Substitutions in an antibody Fv against a bacterial cytosine methyltransferase

The target is a bacterial cytosine methyltransferase, possibly just one domain of it. The site runs along its C-terminal helix and tail, taking in a neighbouring hydrophobic strand and some charged residues nearby. All structures and binding changes here come from computational modelling, not from measurement.

Target sequence: MDNYHNLPQKKEIRRTLRNTLTPAEATLWKALKGGQLTGRKFRRQHSAGAYILDFYCPEERLAIELDGAGHYTVSGNQHDAARTAYLNTLGIRVIRFENKLIWSALESVLQTIESKFHLI

Starting Fv: VH: QVQLVQSGAEVKKPGSSVKVSCKASGGSIDSGTLSWVRQAPGQGLEYLGEVEPLLGESNYNKKFKGRVTITADKSTSTAYMELSSLRSEDTAVYYCARPRSGLSLKPRTLAYWGQGTMVTVSS VL: DVVMTQSPLSLPVTLGQPASISCRSSQSLLTRYGESLLNWFQQRPGQSPRRLIYKVSDRDSGVPDRFSGSGSGTDFTLKISRVEAEDVGVYYCMQSTYQPPTFGQGTKLEIK

Numbering is sequential along each chain. H: and L: mark the binder's heavy and light chains, and unprefixed residues belong to the target. Each variant is built on and compared with the reference, the best design so far.

At the start, H:Leu54 and H:Leu55 in CDR-H2 cover the patch around Phe97, and H:Glu57 pairs with Lys116. CDR-H3 follows the helix, while the light chain surrounds Leu119 and Ile120 in the tail.

The predicted binding call for H:p.Arg100Asn/H:p.Pro107Lys is a gain. Neither CDR-H3 position holds a lasting target contact before or after, and H:Arg108 loses its packing against Leu119, so the contacts do not explain the result. The pair goes forward into the reference.

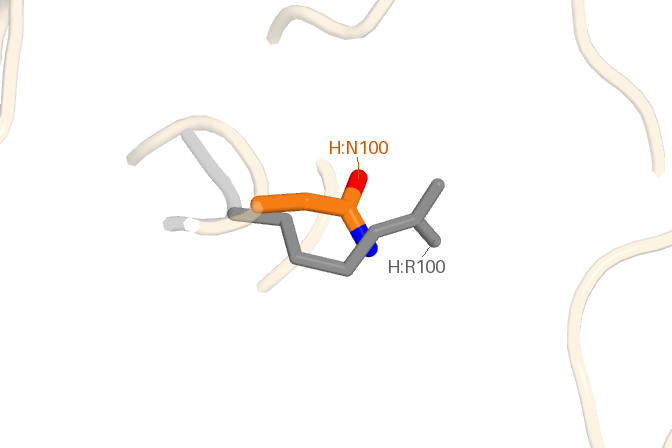
H:p.Arg100Asn, with the old side chain gray and the new one orange; target residues are blue in close-ups, but none is near enough to draw here. Only one of the repeated predictions is pictured each time, with dashes for its possible hydrogen bonds; the description keeps to bonds found in a majority of the models.

What H:p.Ser31Lys/L:p.Leu37Glu does in the model is reduce binding. H:Lys31 only grazes Ser108 and Gln111, as the serine does. In CDR-L1, L:Leu37 rests against Leu119, which the glutamate hardly reaches. A carboxylate is a poor partner for leucine and is the likelier cause, though the substitutions are not separated. The reference stands.

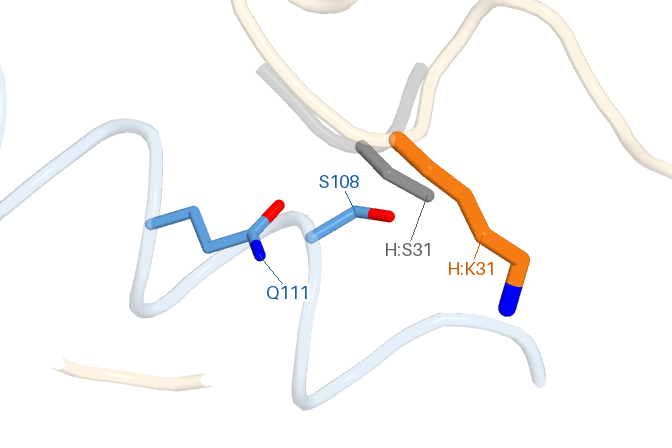
H:p.Ser31Lys beside Ser108 and Gln111.

In silico, H:p.Thr33Pro/H:p.Ser101Lys should raise affinity for the target. Position H:33 has no persistent contact in either form, and H:101 stays at the fringe of Glu107 and Gln111. Proline may stiffen CDR-H1, and lysine may benefit from the negative charge of Glu107, but the contacts establish neither idea. Both substitutions join the reference.

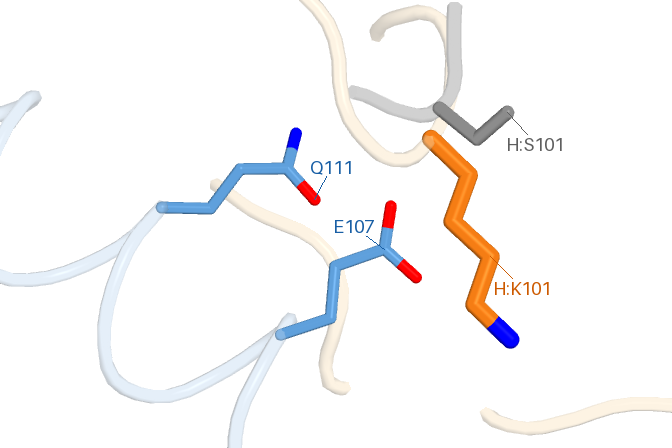
H:p.Ser101Lys beside Glu107 and Gln111.

With H:p.Lys107Pro in place, predicted binding stays about level. Neither residue engages the target consistently. Since this restores the starting proline at little cost, the earlier paired gain probably owes more to H:p.Arg100Asn. The reference keeps H:Lys107.

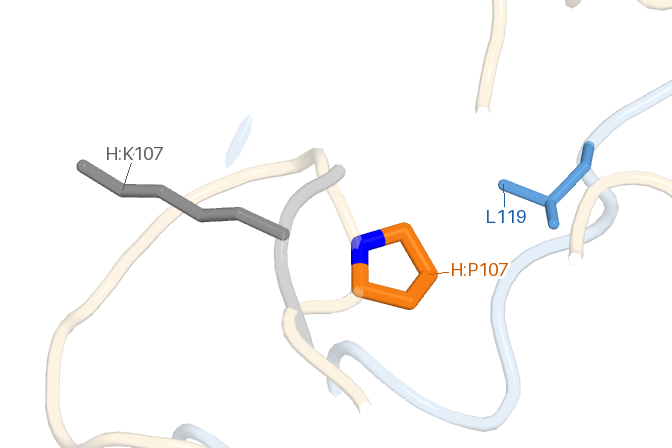
H:p.Lys107Pro near Leu119, with the old binder laid onto the new pose.

The computed call for L:p.Arg32Glu is a large loss of binding. The arginine forms salt bridges to Glu59 and Glu60, shares a backbone hydrogen bond with Leu119, and lies against Leu119 and Ile120. Glutamate maintains none of this, and the packing of L:Tyr33 on Thr38 and L:Thr97 on Ile120 also goes. Although Arg40 is close, this spot seems to suit a positive side chain that can reach the acidic pair. The variant is dropped.

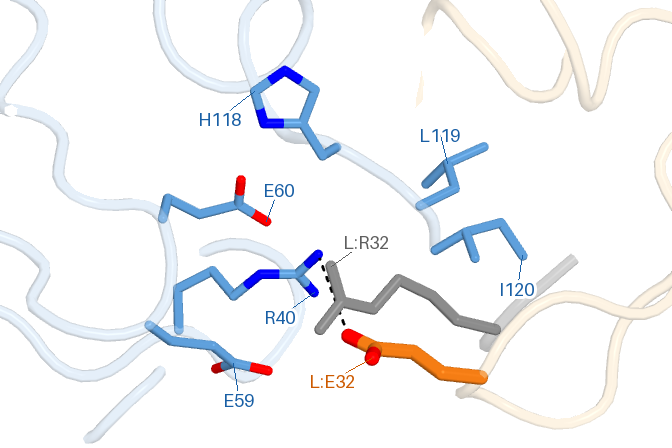
L:p.Arg32Glu among Arg40, Glu59, Glu60, Leu119 and Ile120.

What H:p.Leu55Glu is predicted to do is reduce binding sharply. The leucine sits against Ile95, Phe97 and Thr112. The variant cannot be placed reliably on the target, so its contacts are unknown, but burying a charge on this largely nonpolar surface is plausibly costly. H:Leu55 stays.

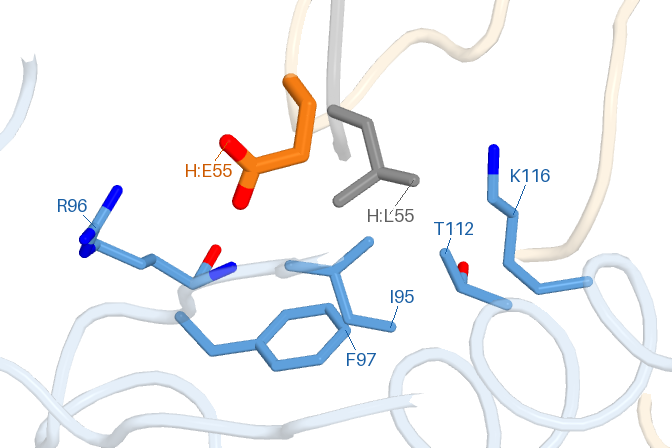
H:p.Leu55Glu laid onto the reference pose, near Ile95, Phe97, Thr112 and Lys116.

In silico, H:p.Gly102Leu should lower affinity. The glycine backbone hydrogen-bonds to Glu107 and Gln111, whereas leucine merely brushes Gln111. A new bond from H:Arg108 to the Ser115 backbone appears not to compensate. The lack of a side chain probably lets CDR-H3 approach the helix closely, and the glycine is retained.

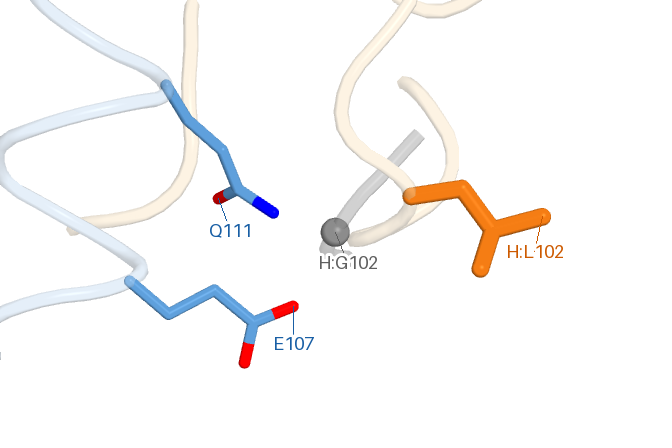
H:p.Gly102Leu beside Glu107 and Gln111.

With H:p.Glu52Leu in place, modelled binding rises. This CDR-H2 position trades a hydrogen bond to Ser115 for packing against it. The H:Gly32 backbone gains a bond to Ser108 and H:Pro33 settles against Gln111, while H:Leu54 loses Thr112 and H:Gly102 loses its bond to Gln111. Leucine likely covers the helix without the cost of stripping water from a carboxylate. This becomes the reference.

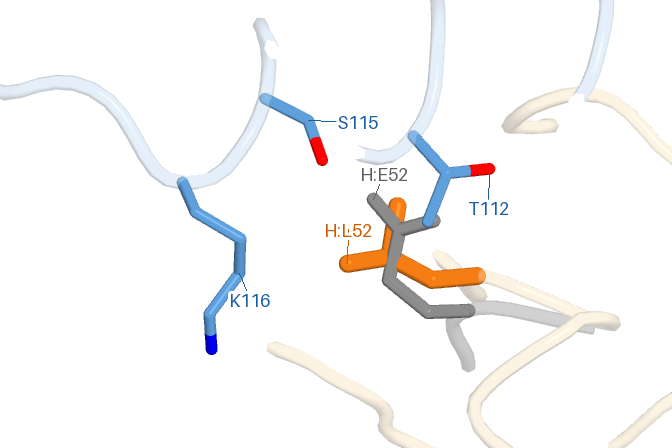
H:p.Glu52Leu facing Thr112, Ser115 and Lys116.

The predicted binding call for H:p.Leu52Val is a loss. Valine only skims Thr112 and Ser115. The contacts just gained by H:Gly32 and H:Pro33 disappear, and those given up by H:Leu54 and H:Gly102 return. Nonpolar character alone seems insufficient without leucine's reach, and H:Leu52 is kept.

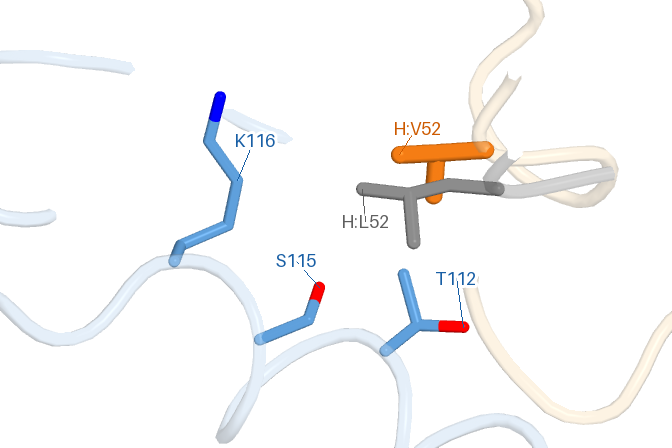
H:p.Leu52Val facing Thr112, Ser115 and Lys116.

The expected effect of H:p.Leu54Tyr/L:p.Leu37Val is to reduce binding. Tyrosine keeps Phe97, Leu101 and Ser108 but exchanges Val109 for Ala105, and L:Val37 meets Ile120 instead of Leu119. The Fv shifts, and H:Leu105 loses its hold on Glu114. The larger ring, the shorter valine or both may disturb the fit. Neither is carried forward.

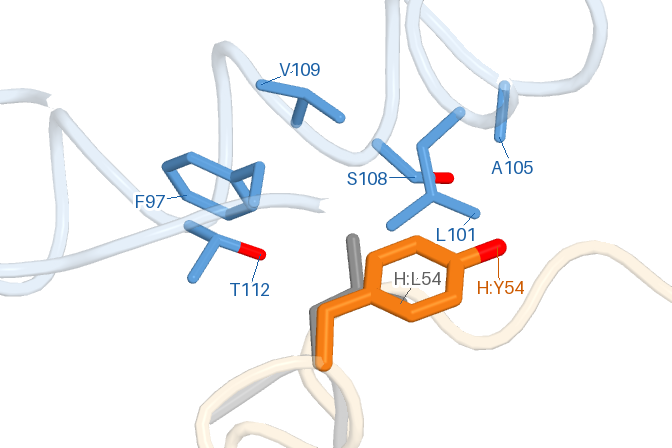
H:p.Leu54Tyr among Phe97, Leu101, Ala105, Ser108 and Val109.

In silico, H:p.Lys107Asn/L:p.Leu37Ile should leave affinity about the same. Unlike the lysine, H:Asn107 engages the helix, bonding to the Gln111 backbone and lying against Gln111 and Glu114. L:Ile37 preserves the contact with Leu119. The added contacts bring no clear benefit, perhaps because polar groups must give up water to make them, or because the substitutions offset each other. The reference is unchanged.

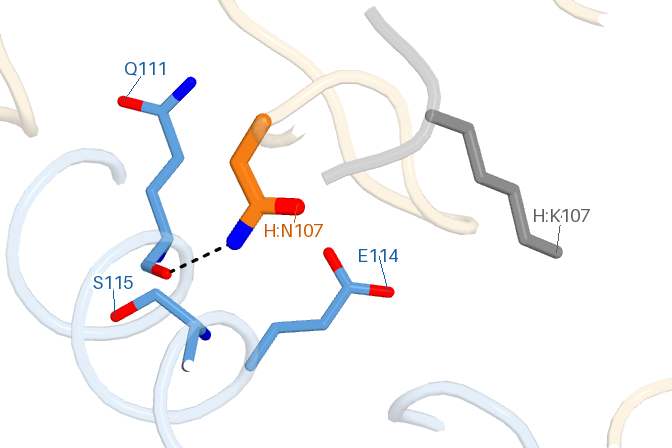
H:p.Lys107Asn near Gln111, Glu114 and Ser115, with the old binder laid onto the new pose.

With L:p.Thr31Tyr in place, computed binding falls. Tyrosine keeps the threonine's contact with Leu119 and adds hydrogen bonds to Arg40 and Glu59. However, the pose moves, and H:Leu105 loses both its backbone bond and its packing with Glu114. The bulky ring may buy local contacts at the expense of the fit along the helix. L:Thr31 remains.

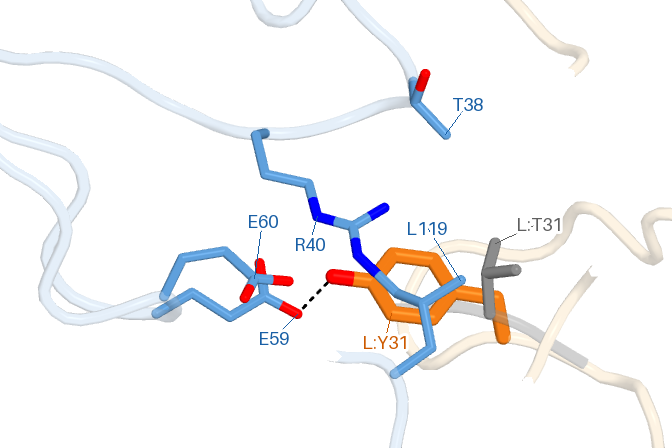
L:p.Thr31Tyr near Arg40, Glu59 and Leu119, with the old binder laid onto the new pose.

The modelled binding call for H:p.Lys101Arg is essentially no change. Lysine lies against Glu107, while arginine makes only glancing contact with Glu107 and Gln111. If this position contributes, positive charge may matter more than exact packing. The reference keeps lysine.

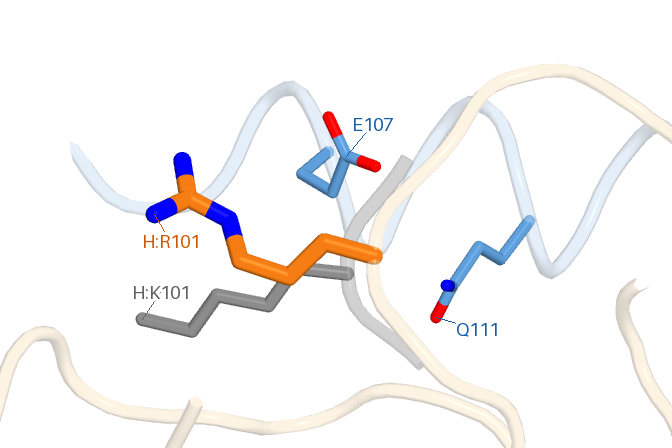
H:p.Lys101Arg beside Glu107 and Gln111.

What H:p.Glu57Trp/H:p.Leu105Ser does, by prediction, is reduce binding greatly. Tryptophan lies against Ile95 and Lys116 but cannot form the glutamate's salt bridge to Lys116. Serine keeps the backbone bond to Glu114 but loses the leucine's packing there. The H:Gly32 and H:Pro33 contacts go as well. Either substitution could account for the drop, and both are set aside.

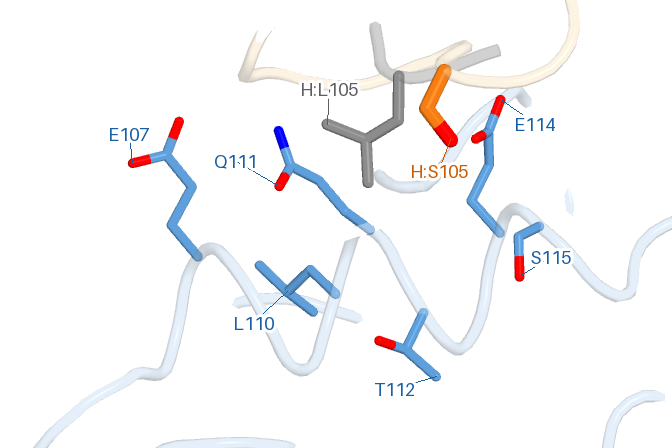
H:p.Leu105Ser near Leu110, Gln111, Glu114 and Ser115.

In silico, H:p.Leu55Met should lower affinity by a wide margin. Methionine still reaches Ile95, Thr112 and Lys116, but loses Phe97. Taken with the glutamate variant, this suggests that the patch needs leucine's branched shape as well as its hydrophobicity. The reference is retained.

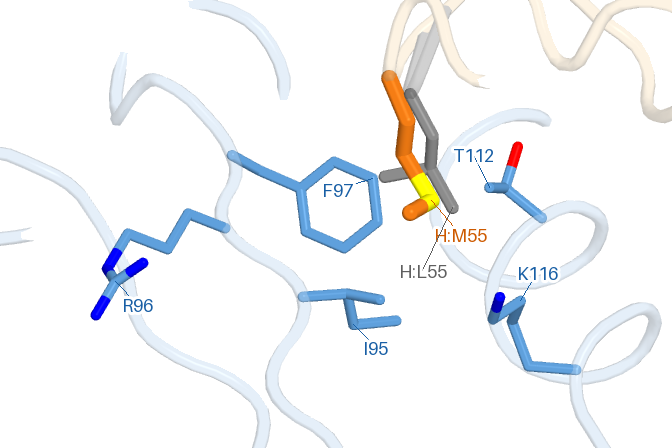
H:p.Leu55Met among Ile95, Phe97, Thr112 and Lys116.

With H:p.Asp30Ser/L:p.Arg32Met in place, predicted binding falls steeply. Position H:30 gives up only a marginal touch on Ser108. Methionine at L:32 loses the Glu59 salt bridge and the Leu119 backbone bond, and scarcely meets Leu119 and Ile120. L:Thr31 also leaves Leu119, and H:Leu105 leaves Glu114. Given the result for L:p.Arg32Glu, losing the arginine is the likelier cause, though this pair does not isolate it. Neither is kept.

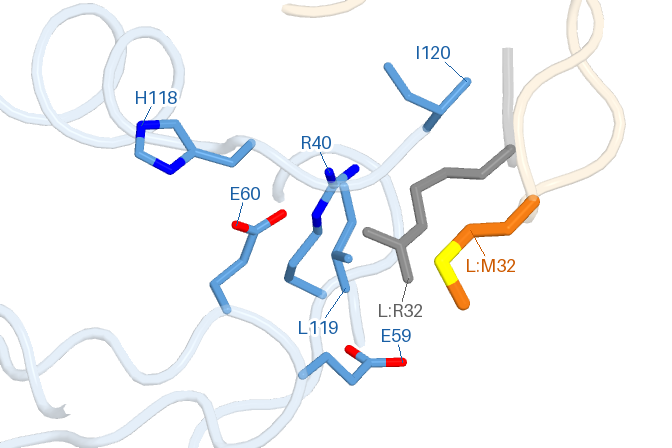
L:p.Arg32Met among Arg40, Glu59, Glu60, Leu119 and Ile120.

The best design overall carries H:p.Thr33Pro/H:p.Glu52Leu/H:p.Arg100Asn/H:p.Ser101Lys/H:p.Pro107Lys, with the light chain unchanged. It is predicted to bind far better than the start, and its interface is modelled with confidence.

Final Fv: VH: QVQLVQSGAEVKKPGSSVKVSCKASGGSIDSGPLSWVRQAPGQGLEYLGEVLPLLGESNYNKKFKGRVTITADKSTSTAYMELSSLRSEDTAVYYCARPNKGLSLKKRTLAYWGQGTMVTVSS VL: DVVMTQSPLSLPVTLGQPASISCRSSQSLLTRYGESLLNWFQQRPGQSPRRLIYKVSDRDSGVPDRFSGSGSGTDFTLKISRVEAEDVGVYYCMQSTYQPPTFGQGTKLEIK

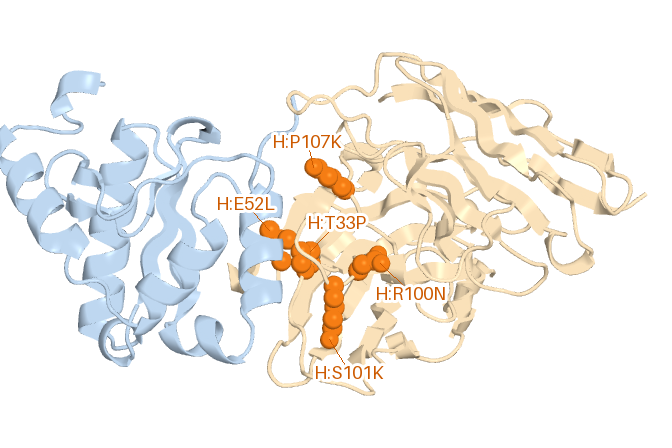
The whole final complex, with the target pale blue, the binder pale orange and the side chains that differ from the start as orange spheres.

The predictions favor a closely fitted aliphatic face on CDR-H2: H:Leu55 on Ile95 and Phe97, H:Leu52 against Ser115 and, less firmly established, H:Leu54 on Phe97, Leu101 and Val109. At the tail they favor arginine at L:32, pairing with Glu59 and holding Leu119, supported by a small residue at L:31 and leucine or perhaps isoleucine at L:37. Along the helix they favor glycine at H:102 for backbone hydrogen bonding. The H:Glu57 salt bridge to Lys116 and the H:Leu105 packing on Glu114 look worth keeping, though they are only tested together. H:101 accepts lysine or arginine, and H:107 is permissive.

The changes to avoid, by these predictions, are acidic residues at H:52, H:55 or L:32, a shorter side chain at H:52, even the conservative methionine at H:55, and added bulk at H:102 or L:31. Extra local contacts are not expected to help when they pull the rest of the Fv out of position.